The target is a DUF1273 domain-containing protein from Anaerotignum sp. MSJ-24.

Target sequence: MFVCCFTGHRDFDREKCPDTYLRLIEEIKKAYEVGCDYFITGAAKGLDYEASFAVNTLKADGFPIKLEAAVPYPQMINYYQCAYTILNSDVKIYLGKNYTKDIFHRRNRYMVDKSDVVIAVYDGRKSGGTYYTMKYAQKCGKKLVVINY

Starting nanobody, numbered sequentially along the chain: QVQLQESGGGLEQAGDSLRLSCAASGLTSINYLDGWFRQAPGKEREFVAYIGSIRGGTYYTNSVKGRFTISRDNAKNTVYLQMNSLKPEDTAVYYCAREVYYSGRGFGYYYDYWGQGTQVTVSS

A model of the two together, with the target as the first chain:
Amino acid sequence: MFVCCFTGHRDFDREKCPDTYLRLIEEIKKAYEVGCDYFITGAAKGLDYEASFAVNTLKADGFPIKLEAAVPYPQMINYYQCAYTILNSDVKIYLGKNYTKDIFHRRNRYMVDKSDVVIAVYDGRKSGGTYYTMKYAQKCGKKLVVINY
Amino acid sequence: QVQLQESGGGLEQAGDSLRLSCAASGLTSINYLDGWFRQAPGKEREFVAYIGSIRGGTYYTNSVKGRFTISRDNAKNTVYLQMNSLKPEDTAVYYCAREVYYSGRGFGYYYDYWGQGTQVTVSS
């Protein structure tokens, strides 16, 4: 099984960045063509939501792919974009029972550890969860596909 | 590591056909994209087509859709570009390339591999 996960900023919005979203669609198709049929999103706002929407759009277009929501804790469902991803995924994995200060970090490591390919949608900031997840992917020798916007 | 060698370039008239070949040698992960790119004089190198190693799906830049066909022969580790209805604007050096997706099996190859290029010239 060849697995792909997503990382990106919580403020990403496909309506504000439609060209970047189209590039995300294309990179998902490329990943599929090289063997990825299982995709993991972090179930947060922004890029995690947009990636879940992109995967589900391709499923509706006939791509035989599955979506996993890697959910930090179950109460994430109380946030609208997170609820979409959780409710419309094929597989739900809960990293913890409740919020802890390290739960998002543990979720990010889980996704990268399980993946062969990491698609990052990245605006160049040298801090935050996306930046550190990209660095972890590189350290682990994973294929890192970067969509700069 | 992978070595790529293009062949089949030449001088053609508009409307003619030409088939390019790209022979690959060496072993990598089975998860890769093979593609054709081209570079016209004074222009940036541009994507033409790719084909996936696992699913075999093909993708084309808009200007070649319906005229060019990418295919692969896995037994020969060779990728082809069939170019029909050639136009003068197809004149370029054509490069084959392979993008390898690492599978986590012990080799950390994230490099693109490129051939040396083959010239295609289309006169009006």

All structures and binding effects described here are computed, not measured.

Problem: Binder Y101, in CDR3, rests against target F2, V34, V117 and K143. What does Y101F do?

Solution: It is predicted to weaken binding greatly, so the starting design remains the reference, the best design so far. No reliable complex emerges, and the original contacts do not explain why the hydroxyl should matter.

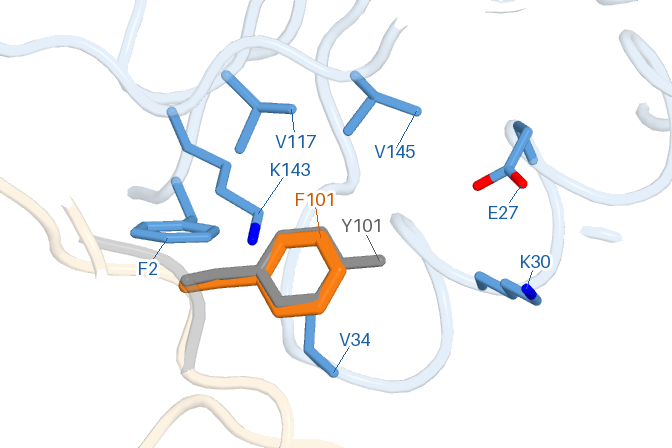
Y101F near target F2, V34, V117 and K143, with the old side chain gray, the new one orange and target residues blue. Only one of the repeated predictions is pictured each time, with dashes for its possible hydrogen bonds; the text follows the consensus of the predictions, so the two can differ.

Problem: In CDR2, Y50 hydrogen-bonds to target E26 and touches K30, while R55 forms a salt bridge with target D37 and hydrogen-bonds to the backbone of Y32, E33 and G35. How does Y50F/R55I fare?

Solution: The pair is expected to reduce affinity sharply and yields no dependable pose. Both substitutions remove polar groups that engaged the target, so either could be responsible.

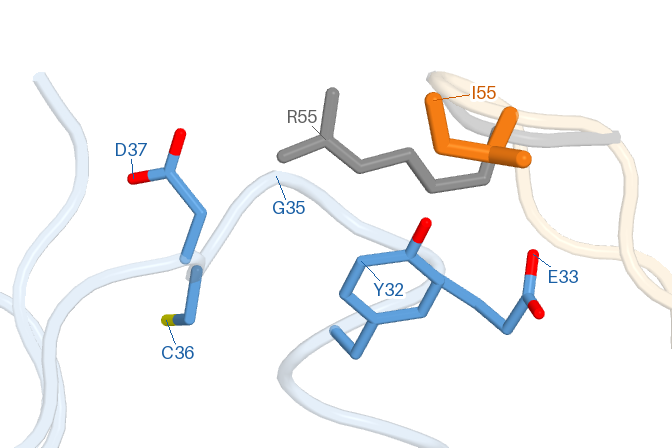
R55I with target Y32, E33, G35 and D37.

Problem: N31 in CDR1 lies against target F2 and V34 and hydrogen-bonds to the V34 backbone. What follows from N31R?

Solution: This step is predicted to strengthen binding and becomes the reference. R31 keeps the F2 contact and the hydrogen bond, while binder G104 gains a backbone bond to target G141. The benefit may therefore be indirect, arising from how CDR3 settles.

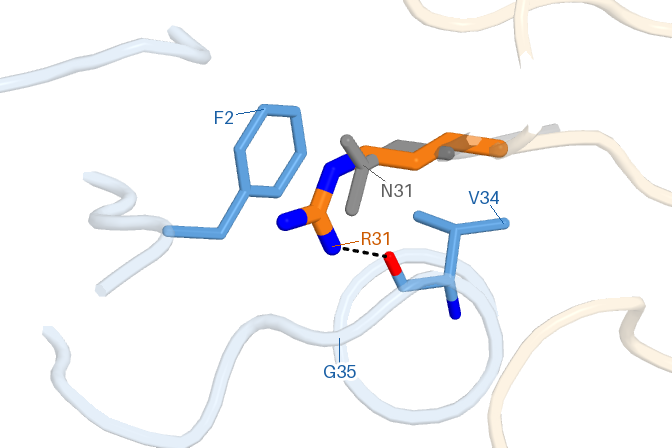
N31R beside target F2, V34 and G35.

Problem: I54 in CDR2 contacts target V34 and G35 and shares a backbone hydrogen bond with E33. Y102 in CDR3 grazes target K143. What does I54F/Y102D change?

Solution: Predicted affinity is about the same, and the reference stands. F54 keeps the packing without the backbone bond, and D102 brushes target F2. Binder R31 gains contact with target V34, but G104 loses its bond to target G141, so gains and losses may cancel.

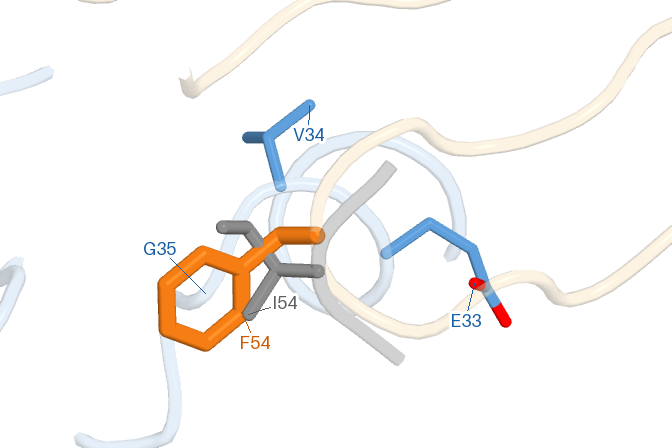
I54F with target E33, V34 and G35.

Problem: In CDR3, E99 forms a salt bridge with target K143 but also sits near the like-charged E27, and G106 only skims target L144. What is the effect of E99L/G106S?

Solution: The pair is expected to enhance affinity, and both substitutions are carried forward. L99 hardly meets K143, but S106 makes backbone hydrogen bonds to target L144 and V146. Binder G104 also bonds to L144, R105 leans on V146, and G56 bonds to target E33. Meanwhile, binder Y50 loses its bond to target E26, and Y101 its packing against target V117 and K143. Pairing with the target strand and relief of charge repulsion plausibly outweigh these losses, though neither substitution can be credited alone.

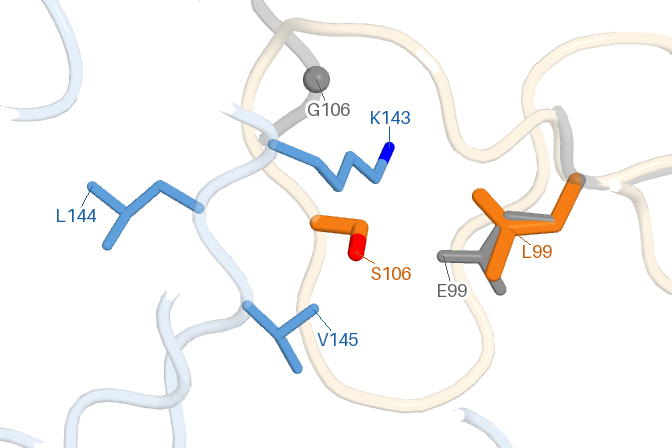
E99L/G106S with target K143, L144 and V145.

Problem: Binder R31 touches target F2 and hydrogen-bonds to the V34 backbone. What happens with R31Y?

Solution: Binding is predicted to weaken greatly, with no credible placement of the nanobody. Tyrosine may be unable to supply the hydrogen bond that both asparagine and arginine make.

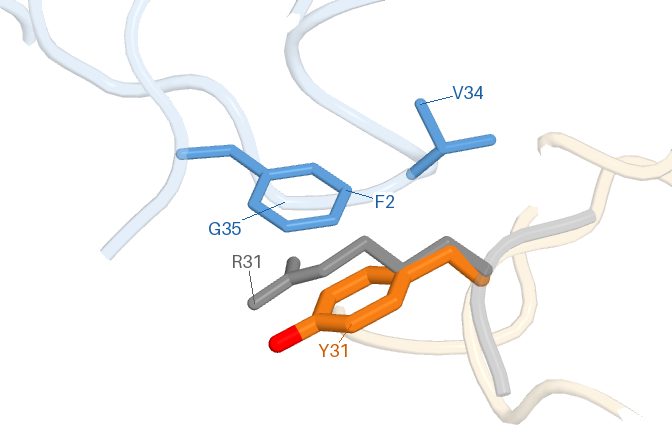
R31Y beside target F2, V34 and G35.

Problem: In CDR3, the V100 backbone hydrogen-bonds to target K143, and S103 lightly touches target G141, K142 and K143. How does V100I/S103Q compare with the reference?

Solution: It is expected to reduce affinity by a wide margin. The pose is uncertain, but either larger side chain could disturb the loop's fit beside the target strand.

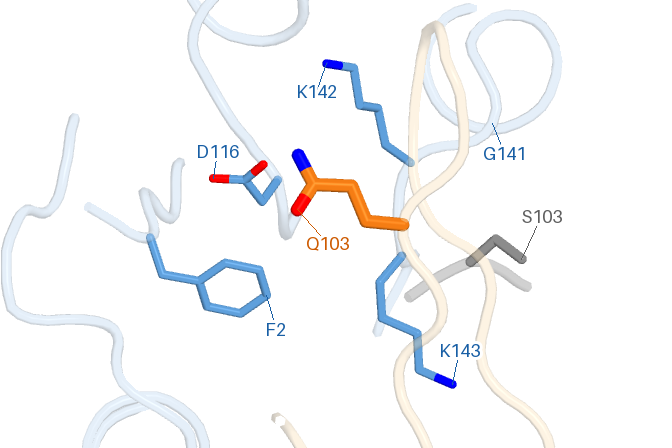
S103Q with target G141, K142 and K143.

Problem: G57 in CDR2 bonds through its backbone to target E33, while binder Y102 brushes target G141 and K143. What comes of G57F/Y102R?

Solution: This step is predicted to weaken binding severely and gives no trustworthy complex. A phenyl ring might distort the CDR2 turn, or arginine might be repelled by target K143.

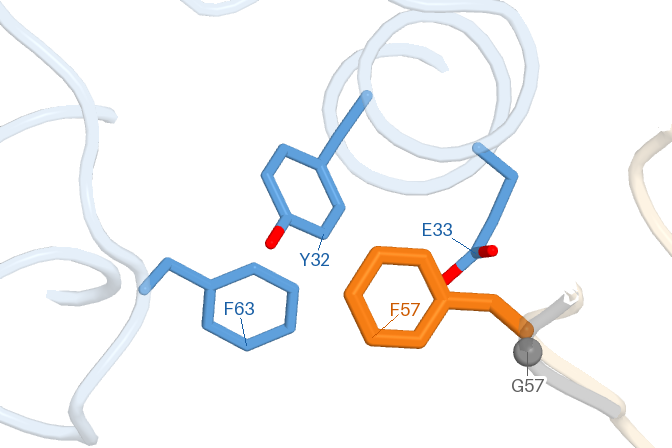
G57F near target Y32, E33 and F63.

Problem: Binder Y101 now lies against target F2 and V34. What does Y101R do there?

Solution: The substitution is expected to reduce affinity greatly, leaving no reliable pose. A charged group probably suits this nonpolar patch poorly, although the earlier phenylalanine result suggests that hydrophobicity alone is not enough.

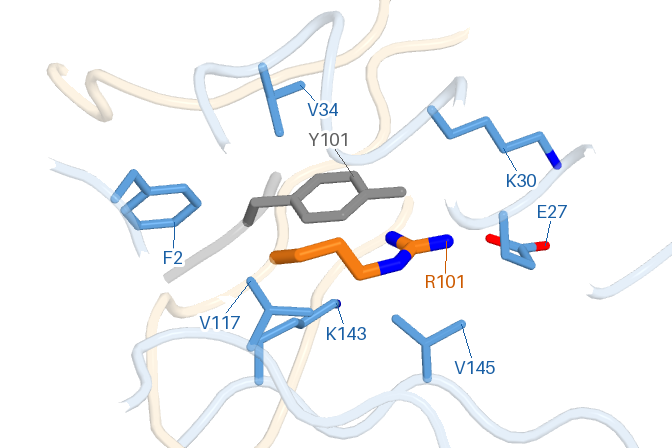
Y101R with target F2, V34, V117 and K143.

Problem: The binder's Y32, in CDR1, grazes target V34, and F107 in CDR3 rests on target V146. How does Y32H/F107W fare?

Solution: It is predicted to weaken binding. W107 spreads over target Y122, M134, K135, L144 and V146, while binder G56 loses its bond to target E33. Broader contact thus need not help, though the cost could come from either substitution.

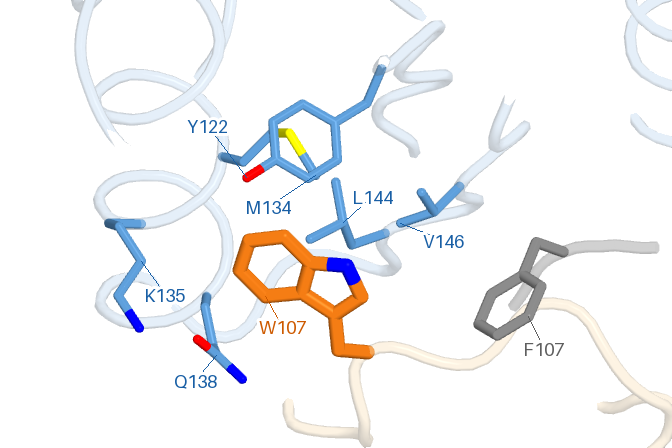
F107W with target Y122, M134, K135, L144 and V146.

Problem: In CDR2, Y50 leans on target K30, and S53 just reaches target E33. What follows from Y50R/S53I?

Solution: Together they are expected to reduce affinity steeply, and no convincing complex forms. Arginine would put positive charge beside K30, and isoleucine might crowd the loop near E33.

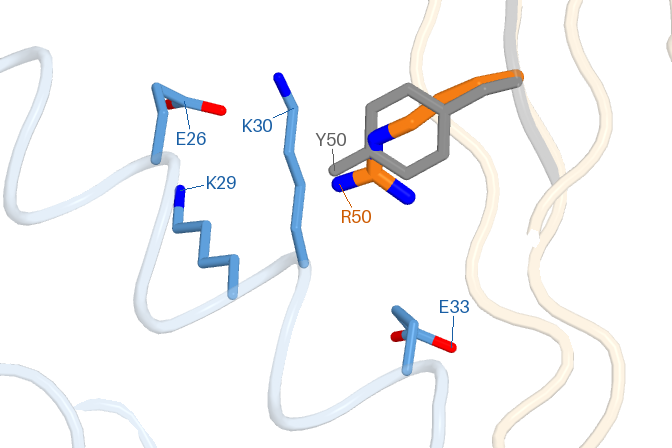
Y50R near target E26, K29, K30 and E33.

Problem: Binder G56 and G104 make backbone hydrogen bonds to target E33 and L144, respectively. What is the effect of G56Q/G104E?

Solution: Binding is predicted to weaken greatly. Q56 scarcely meets E33, and E104 has no lasting target contact. Binder R105 and S106 let go of target V146, and Y59 of target K29, although Y101 regains target K143. One or both glycines probably allow a close approach that larger residues cannot.

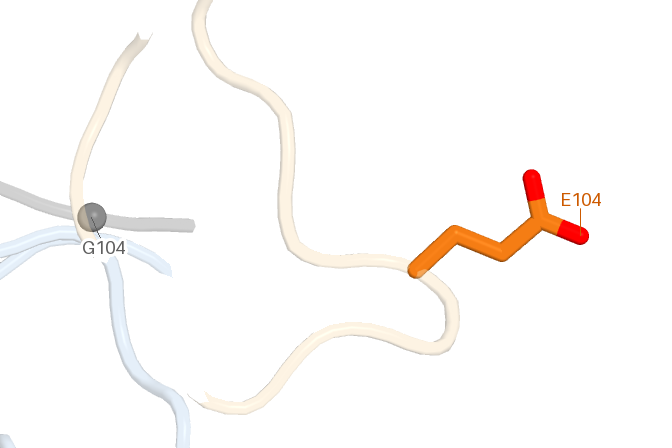
Close-up of G104E in the binder.

Problem: In CDR3, Y102 skims target G141 and K143, and D112 makes slight contact with that same lysine. What does Y102H/D112S do?

Solution: It is expected to reduce affinity sharply, with no dependable pose. Such light contacts explain little, though losing a negative charge near K143 may contribute.

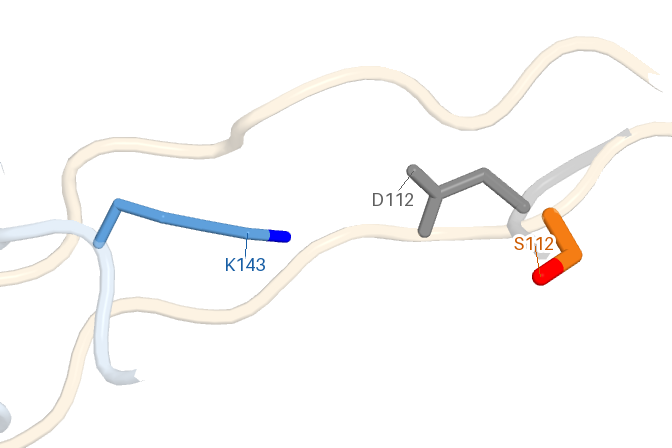
D112S beside target K143.

Problem: Also in CDR3, F107 sits on target V146, while Y111 has no persistent target contact. How does F107Y/Y111W compare?

Solution: This pair is predicted to strengthen binding and joins the reference. Y107 still sits on V146, and W111 makes no stable contact with the target. The contacts do not account for the gain or show which substitution provides it.

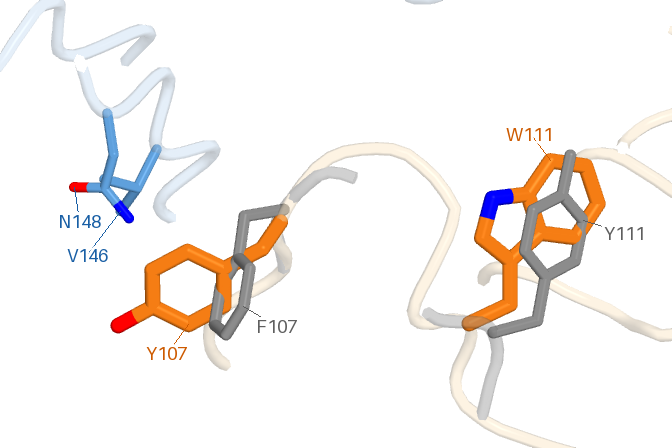
F107Y/Y111W with target V146 and N148.

Problem: Binder Y50 contacts target K30, and binder Y101 covers target F2 and V34. What happens with Y50F/Y101N?

Solution: The step is expected to reduce affinity greatly, and the nanobody cannot be placed reliably. Losing the ring at 101 is a plausible cause, given that position's sensitivity, but Y50F may share the blame.

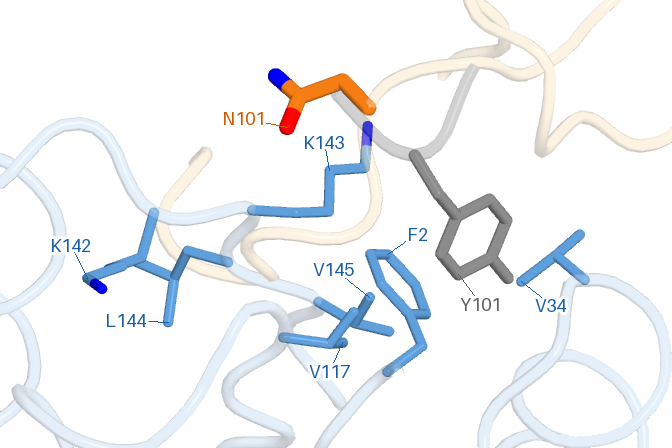
Y101N near target F2, V34, V117 and K143.

Problem: Binder R55 pairs with target D37 and bonds to the backbone of Y32, E33 and G35, while R105 in CDR3 touches target V146. What comes of R55I/R105M?

Solution: It is predicted to weaken binding severely. The nanobody shifts, and neither new residue keeps a steady hold on the target. Loss of the R55 polar network is a likely reason, though R55I is not tested alone.

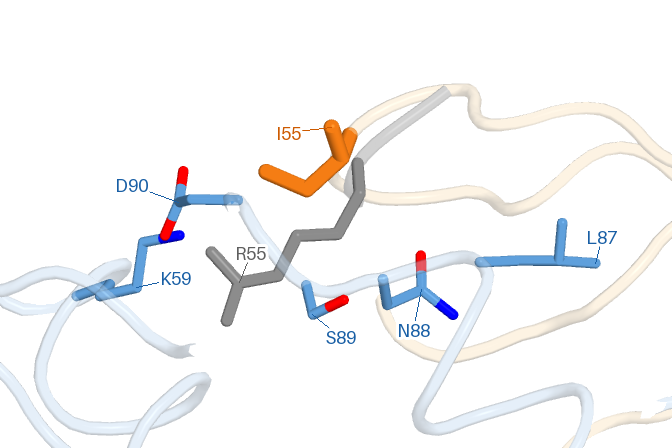
R55I with target K59, L87, N88, S89 and D90.

Problem: Binder R31 still touches target F2 and bonds to the V34 backbone. What does R31Y do now that the reference carries F107Y/Y111W?

Solution: It is again expected to reduce affinity, though less drastically. Y31 lies against F2 and V34 but lacks the hydrogen bond, suggesting that extra packing does not replace it.

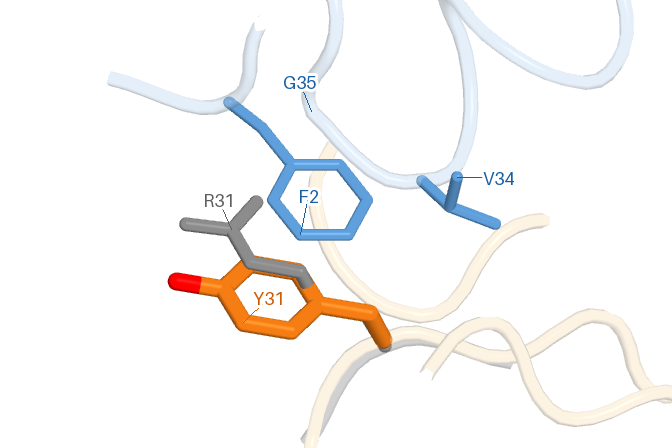
R31Y with target F2, V34 and G35.

Problem: Binder Y101 rests on target F2 and V34, and binder G104 pairs with the backbone of target L144. How does Y101R/G104F fare?

Solution: Binding is predicted to weaken greatly, and no credible pose remains. Y101R alone has a similar effect in an earlier step, so any further cost of G104F is unknown.

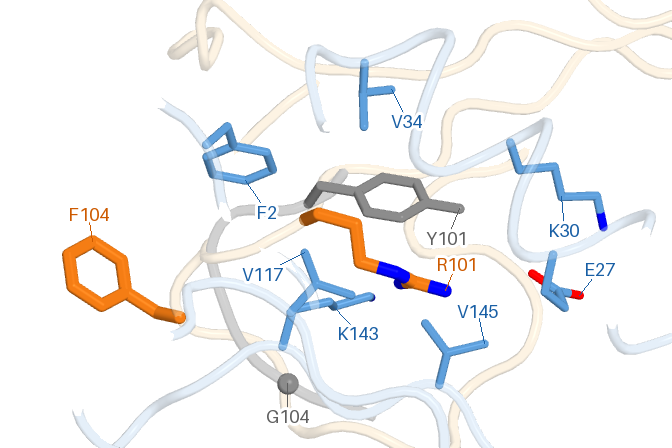
Y101R/G104F with target F2, V34, K143 and V145.

The best design carries N31R/E99L/G106S/F107Y/Y111W. Together these substitutions are expected to enhance affinity greatly over the start, and the interface is modelled with confidence.

Final sequence: QVQLQESGGGLEQAGDSLRLSCAASGLTSIRYLDGWFRQAPGKEREFVAYIGSIRGGTYYTNSVKGRFTISRDNAKNTVYLQMNSLKPEDTAVYYCARLVYYSGRSYGYYWDYWGQGTQVTVSS

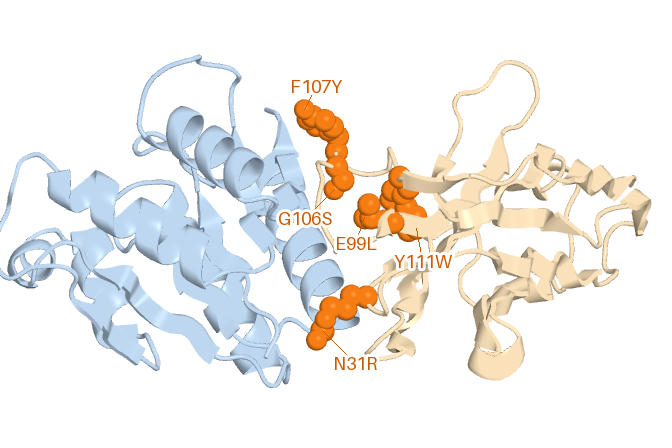
The final complex, with the target pale blue, the binder pale orange and side chains that differ from the start as orange spheres.

The predictions favor a binder that holds two parts of this target. The first is the end of the helix around target E33 and V34, with neighboring F2 and D37. Here they favor tyrosine at binder position 101 and a hydrogen-bond donor that reaches the target backbone from position 31, with arginine the best tried. They also favor keeping CDR2 as it is, with tyrosine at 50, arginine at 55 and glycines at 56 and 57, although that evidence comes from paired substitutions.

The second is the target strand from K143 to V146, which CDR3 joins through the backbones of G104 and S106. The favored combination includes an uncharged leucine at 99, tyrosine at 107 against target V146, tryptophan at 111 and aspartate at 112, which forms a salt bridge with target K143 in the final model. The predictions argue against replacing binder Y101, putting tyrosine at 31, stripping polar groups from CDR2, or adding bulk at the glycines whose backbones bond to the target.